# Side-chain variants of a minibinder against a RelE/ParE family toxin

The target was a RelE/ParE family toxin from a type II toxin-antitoxin system of Pseudomonadota. Its binding site was mostly helical, with hydrophobic side chains set among acidic ones and a strand at one end.

Target sequence: MWTQGGRRGCRPTKSCAAFANASPPPRRPVRISVSSEAQADFDAALDWYLGELAFDAADRFADAFERALTQLQSFPEMGSIGRYRTRVFILPTFPYSLIYRVSPDSVRIIALAHHARRPGYWAGRR

Starting binder, 67 residues: DFIEEYREAVEEYKKKYLKSGSEKDIRKALYRIRAATRLKKIQADEETAKELSELYERVKEEILKEQ

In silico complex, binder last:
Amino acid sequence: MWTQGGRRGCRPTKSCAAFANASPPPRRPVRISVSSEAQADFDAALDWYLGELAFDAADRFADAFERALTQLQSFPEMGSIGRYRTRVFILPTFPYSLIYRVSPDSVRIIALAHHARRPGYWAGRR
Amino acid sequence: DFIEEYREAVEEYKKKYLKSGSEKDIRKALYRIRAATRLKKIQADEETAKELSELYERVKEEILKEQ
């Protein structure tokens, strides 16, 4: 603080301390986990592309999935706020969304939801 | 343990896809094993991720050699 003279109420002095406290500390990479149900969703989607012999699309899909996980490790709150205390991150160019939850030190993927499925079918997942 | 889970998944995919020996089934098996490898690597620490990569290359080599 440059001076105590703040006194004074909402003066800069208190705000400076609050800013230092509010600044995020250097963070370790956020841990990420994929639930067994989300893994089954991914496997089913990949199997669909492979069953169509669409290997190029399968590669792009798997790459998009992996990039999304890496982005969420860096920016856990990047996805839109969803139902049941989840967030939603849309995979670019594919009709799937990652449904996930954020904890202080981790992200957990609970579903890979095809856009044609009923919204919230994953609601009981942990 | 990621390594043990990975080995079990690889054996499952080998049993599931390699019965025919067709190029189509081999490509599917390799894609599924690669996807399992990448997904485990993202969730693992750096040392385990390197071990998974080495196991994947060995498994891929073995599968391709058997053709």

The binder's second helix lay along this site, running from target L53 and F55 to the target strand at I32 to V34. All structures and outcomes here were computed, and none was confirmed by experiment. Each mutation was made in the baseline, meaning the best binder up to that point.

## Trial 1: R32L

Relative to the starting design, R32L strengthened the predicted association and became the baseline. Midway along helix 2, leucine kept the arginine's packing against target L46 and L50 but gave up its salt bridge to target D47. Binder K28 took over that pairing, while binder Y13 and Y17 reached target D43 and D47, so the benefit may have come partly from neighbouring side chains.

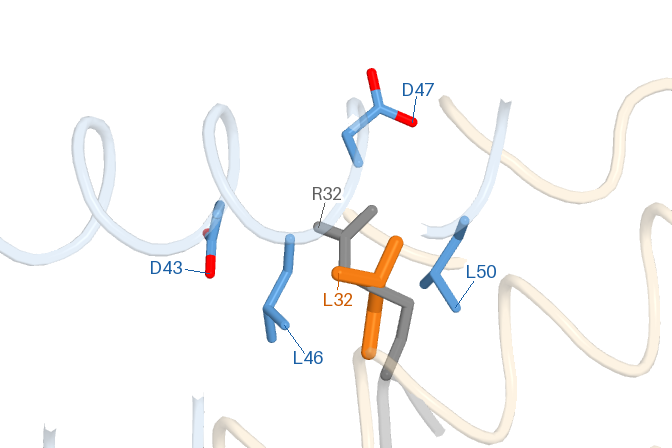
R32L beside target D43, L46, D47 and L50, with the old side chain gray, the new one orange and target residues blue. Each close-up shows one of several predicted models, with close polar atoms joined by dashes; the discussion ignores those that don't recur across predictions.

## Trial 2: Y31T

For this binder, Y31T was predicted to help binding, and it was carried forward. Tyrosine had spanned target L46, L50, A58 and D59, hydrogen bonding to the last two, whereas threonine rested against L50. Binder K16 replaced K28 as the partner of target D47, and K28 settled against target F55. The smaller residue perhaps let the helix seat more comfortably.

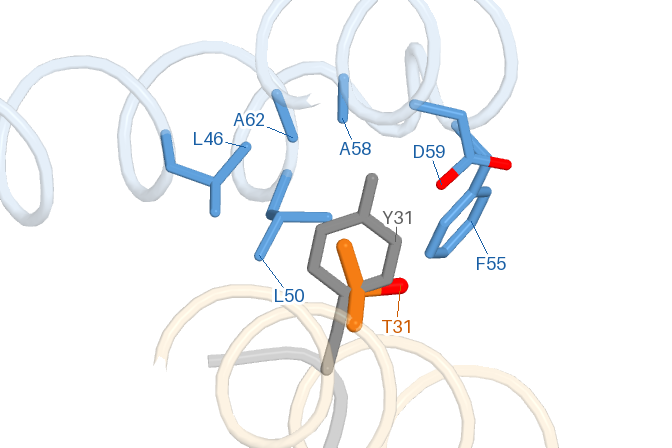
Y31T with target L46, L50, F55, A58, D59 and A62.

## Trial 3: K28F

K28F brought a large decrease in computed binding and was discarded. Lysine had lain across target L50 and F55, but phenylalanine met L50 and G51, and the bridge from binder K16 to target D47 disappeared. A rigid ring probably fitted this patch less well than a flexible aliphatic chain.

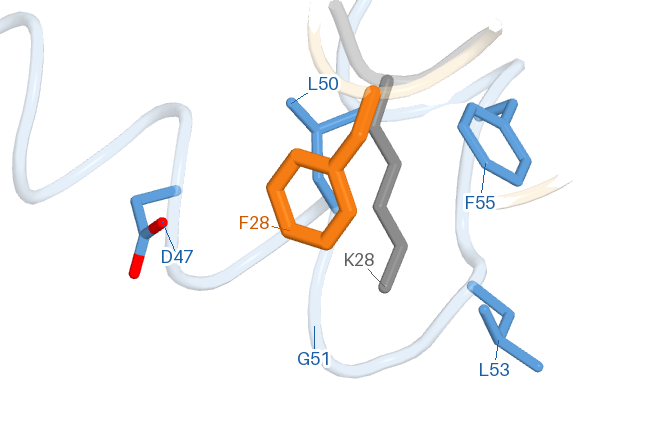
K28F with target D47, L50, G51, L53 and F55.

## Trial 4: I42N

With I42N, predicted binding deteriorated sharply, so isoleucine stayed. Near the end of helix 2, it had nestled among target I32, L69 and Q73. Asparagine found no lasting partner, the binder shifted, and binder Q43 lost contact with target I32. A short polar group was apparently unable to cover this largely hydrophobic spot.

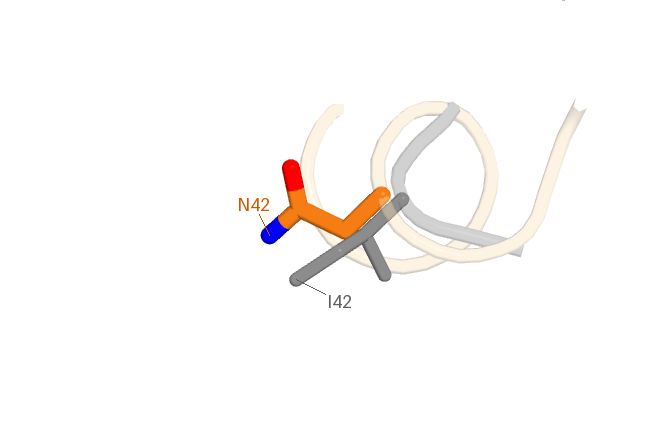
I42N, with the old binder superimposed on the new pose.

## Trial 5: Q43N

According to the model, Q43N greatly decreased binding, and it was dropped. Glutamine had lain along target I32, S33 and V34, hydrogen bonding to the V34 backbone. Asparagine bonded to the target's I32 backbone instead and touched its R31, while several distant contacts were lost. With one methylene fewer, the amide seemingly could not reach its original partner.

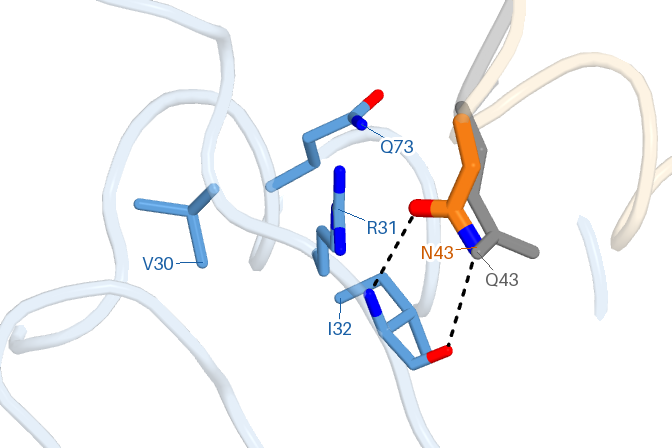
Q43N with target V30, R31, I32 and Q73, the old binder superimposed on the new pose.

## Trial 6: Q43K

Following Q43K, the complex was predicted to be far less stable, and the baseline stood. The binder could not be placed reliably, leaving no new contacts to interpret. Lysine offered length but no neutral amide, which may have been what the target strand required.

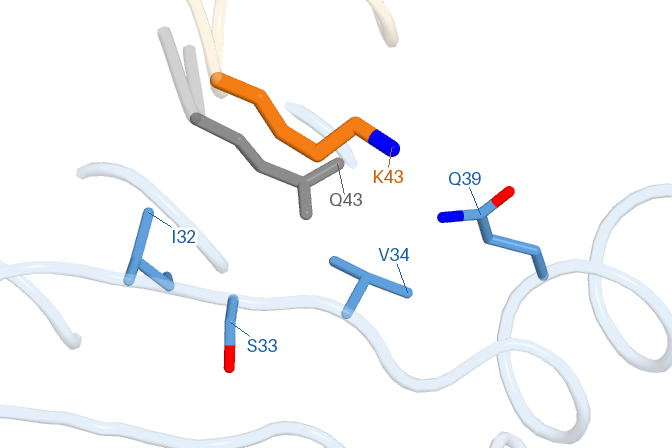
Q43K with target I32, S33, V34 and Q39.

## Trial 7: L32Q

Compared with the baseline, L32Q strengthened the modelled association and was kept alongside T31. Glutamine preserved the packing against target L46 and L50 and added a hydrogen bond to the backbone of target D43. Binder L39 also exchanged target F42 for V34 and Q39. A nonpolar stem with a neutral polar tip appeared to suit this border between leucines and aspartates.

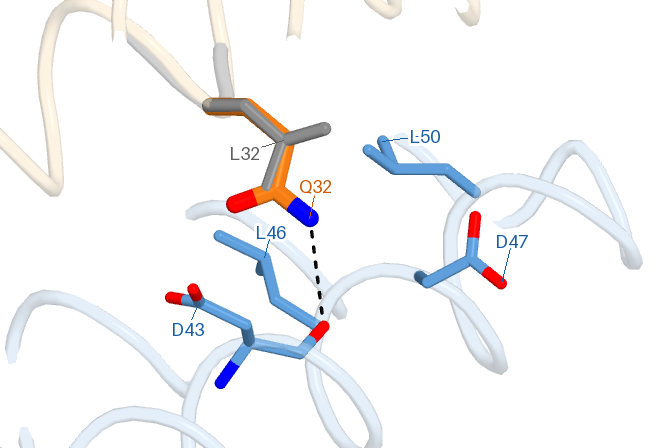
L32Q with target D43, L46, D47 and L50.

## Trial 8: Q32W

Q32W hindered predicted binding and was not retained. Tryptophan touched target D43, L46 and L50 but lacked the backbone hydrogen bond. Binder T31 lost target L46, and binder L39 returned to target F42, suggesting that the bulky ring also disturbed the seating of the helix.

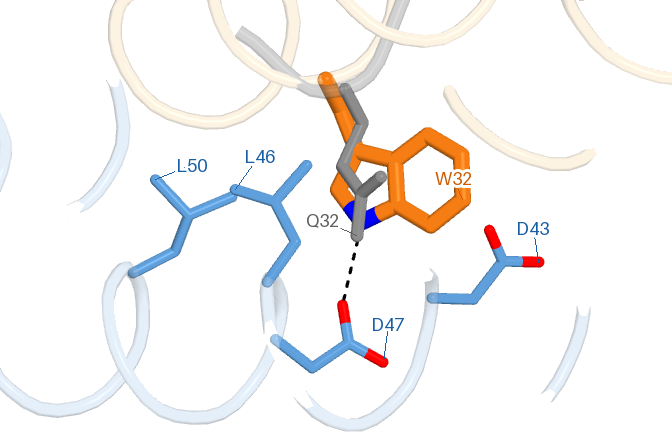
Q32W with target D43, L46, D47 and L50.

## Trial 9: R38K

R38K made no appreciable change to computed binding, so the baseline kept arginine. From helix 2, arginine had formed salt bridges with target D63 and E66, whereas lysine paired only with E66. A positive charge beside this acidic patch may have been sufficient, although no neutral residue was tried.

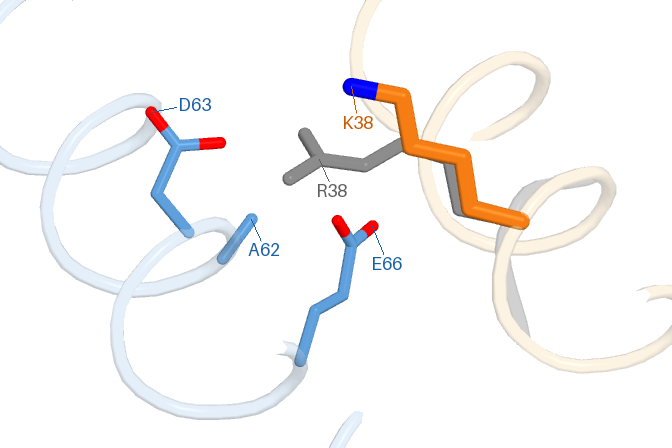
R38K with target A62, D63 and E66.

## Trial 10: I42K

With I42K, predicted binding held roughly steady, and the baseline was unchanged. Lysine lost isoleucine's contact with target I32 but lay against target L69 and T70 and hydrogen bonded to T70 and Q73. Its long stem presumably supplied packing that asparagine could not, while its amine found polar partners.

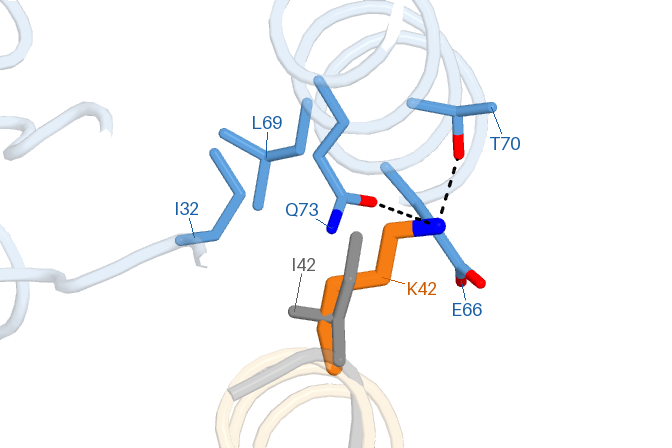
I42K with target I32, E66, L69, T70 and Q73.

## Trial 11: Q43Y

In the model, Q43Y decreased binding severely and was set aside. Tyrosine only grazed target I32 and V34, without glutamine's backbone hydrogen bond, and binder I42 lost target Q73. The ring seemed unable to lie along the strand as the slender glutamine had.

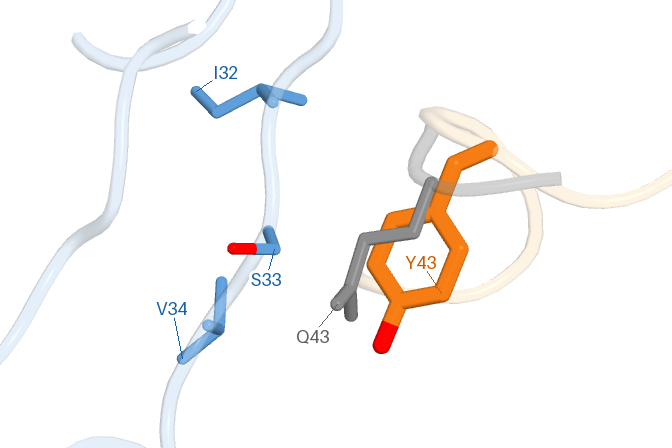
Q43Y with target I32, S33 and V34.

## Trial 12: K28V

After K28V, the modelled complex was less stable, and lysine remained. Valine still touched target L50 and F55, so the local contacts did not explain the decline. Farther along the helix, binder T31 lost target L46 and binder L39 changed partners, possibly reflecting an adjustment to the shorter, branched residue.

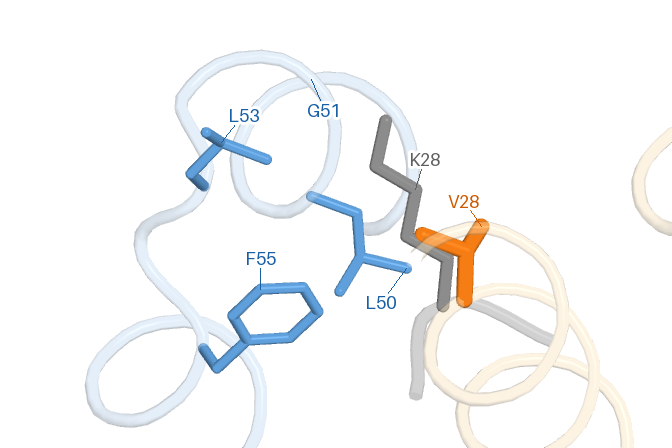
K28V with target L50, G51, L53 and F55.

## Trial 13: K28Y

Relative to the baseline, K28Y greatly weakened the predicted association and was rejected. Tyrosine kept lysine's contact with target L50 but lost F55, as phenylalanine had. Both aromatic substitutions cost more than valine did, which suggested that contact with target F55 mattered here.

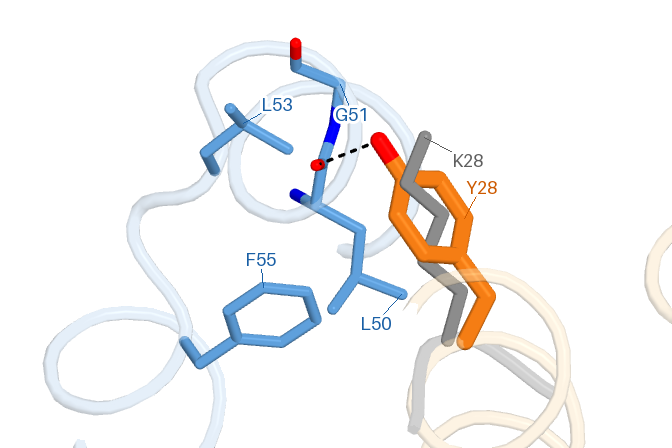
K28Y with target L50, G51, L53 and F55.

## Trial 14: Q32R

Q32R, a return to the starting residue, hindered computed binding, so glutamine stayed. Arginine retained the packing against target L46 and L50 and formed salt bridges with target D43 and D47. However, both the bond to the D43 backbone and binder Y13's hydrogen bond to that residue vanished. The new charge pairs apparently did not repay those losses.

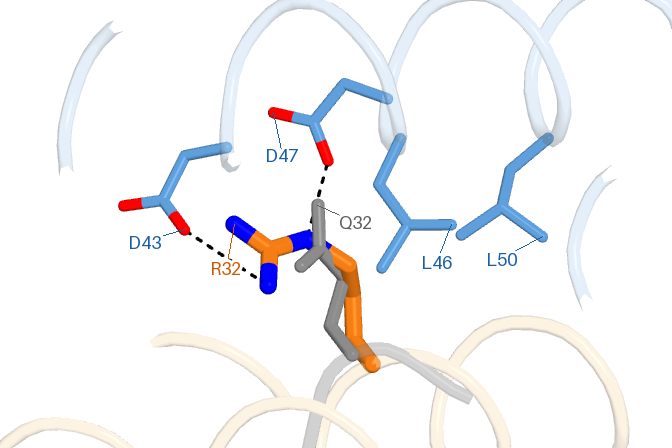
Q32R with target D43, L46, D47 and L50.

## Trial 15: I42L

For I42L, the predicted change in binding was negligible, and isoleucine was retained. Leucine kept the contacts with target I32 and L69 and lost the one with Q73. Either branching pattern seemed adequate to cover the hydrophobic surface.

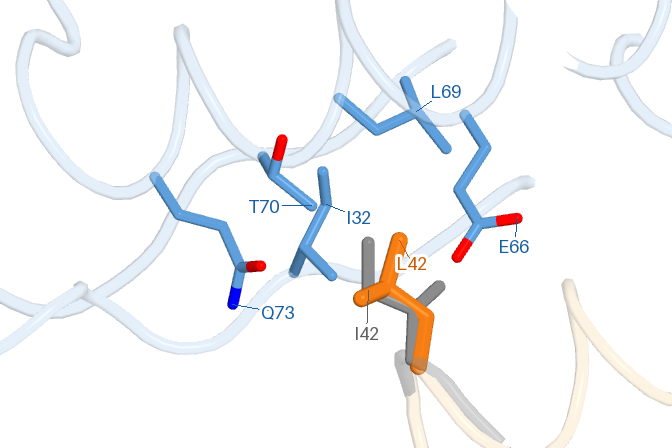
I42L with target I32, E66, L69, T70 and Q73.

## Trial 16: R27E

With R27E, modelled binding stayed about level, and the mutation was not adopted. Early in helix 2, glutamate still leaned on target F55 but forfeited arginine's salt bridge to target D56. Tolerance of the reversed charge implied that this bridge contributed little.

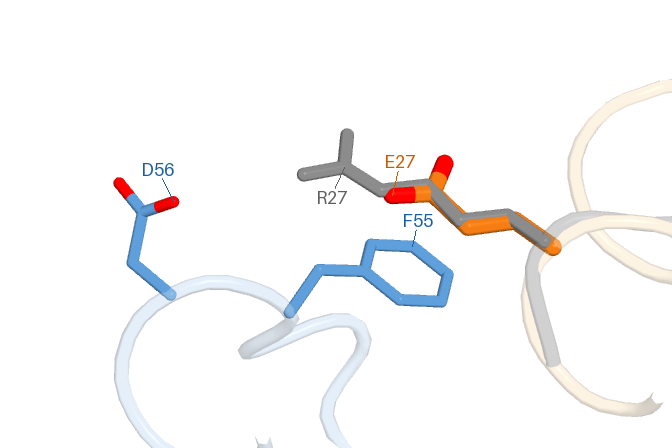
R27E with target F55 and D56.

## Trial 17: K16E

According to the model, K16E left binding essentially unaffected, and the baseline stood. On helix 1, it replaced a salt bridge to target D47 with a negative charge close to that aspartate, while binder Y17 gained contact with target L50. That packing may have offset the repulsion, or the bridge may simply have been weak.

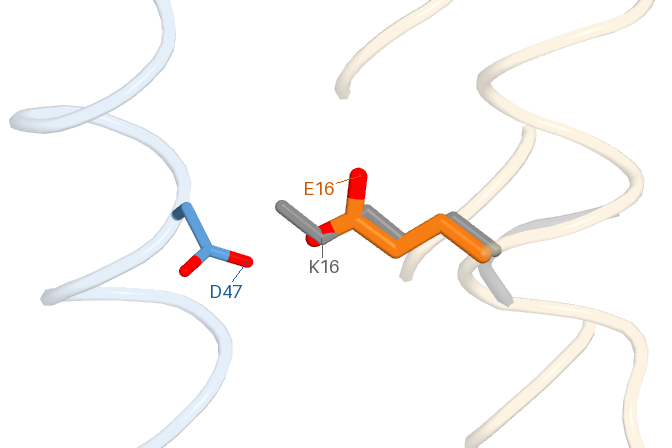
K16E with target D47.

## The best design and what the target favored

The best design came from trial 7 and differed from the start by Y31T and R32Q. It was predicted to bind far better than the starting binder, with a confidently modelled interface.

Final sequence: DFIEEYREAVEEYKKKYLKSGSEKDIRKALTQIRAATRLKKIQADEETAKELSELYERVKEEILKEQ

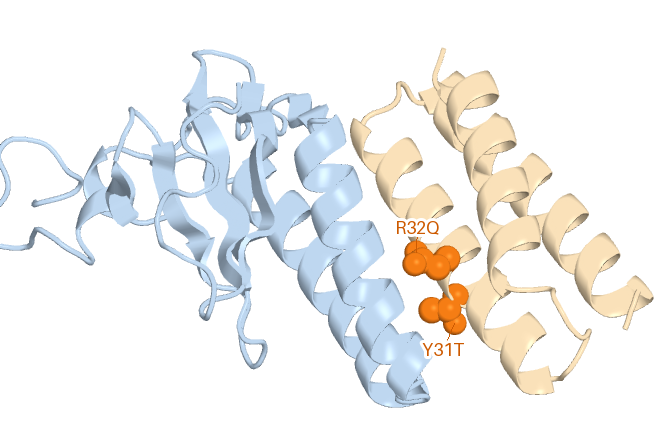
The whole final complex, with the target pale blue, the binder pale orange and side chains that differ from the start as orange spheres.

The predictions favored a binder helix laid along the target's hydrophobic residues, with binder A35 on target F42 and binder L39 on target V34, Q39 and F65. From helix 1, Y13 and Y17 hydrogen bonded to target D43 and D47. None of those binder positions was varied.

Among those that were, position 43 appeared the most demanding, calling for glutamine to bond to the target strand, with asparagine, lysine and tyrosine all to be avoided. Position 42 needed enough aliphatic surface to meet target L69, which isoleucine, leucine and lysine provided and asparagine did not. Position 28 favored lysine across target L50 and F55 over valine and especially over aromatic rings. Beside target L46 and L50, the predictions preferred threonine to tyrosine at position 31, and glutamine to leucine, arginine or tryptophan at position 32.

Individual salt bridges from binder positions 16, 27 and 38 could be lost at little predicted cost. Despite the acidity of the site, the predictions favored well-fitted side chains and amides that reached the right target backbone groups over added bulk or extra charge pairs.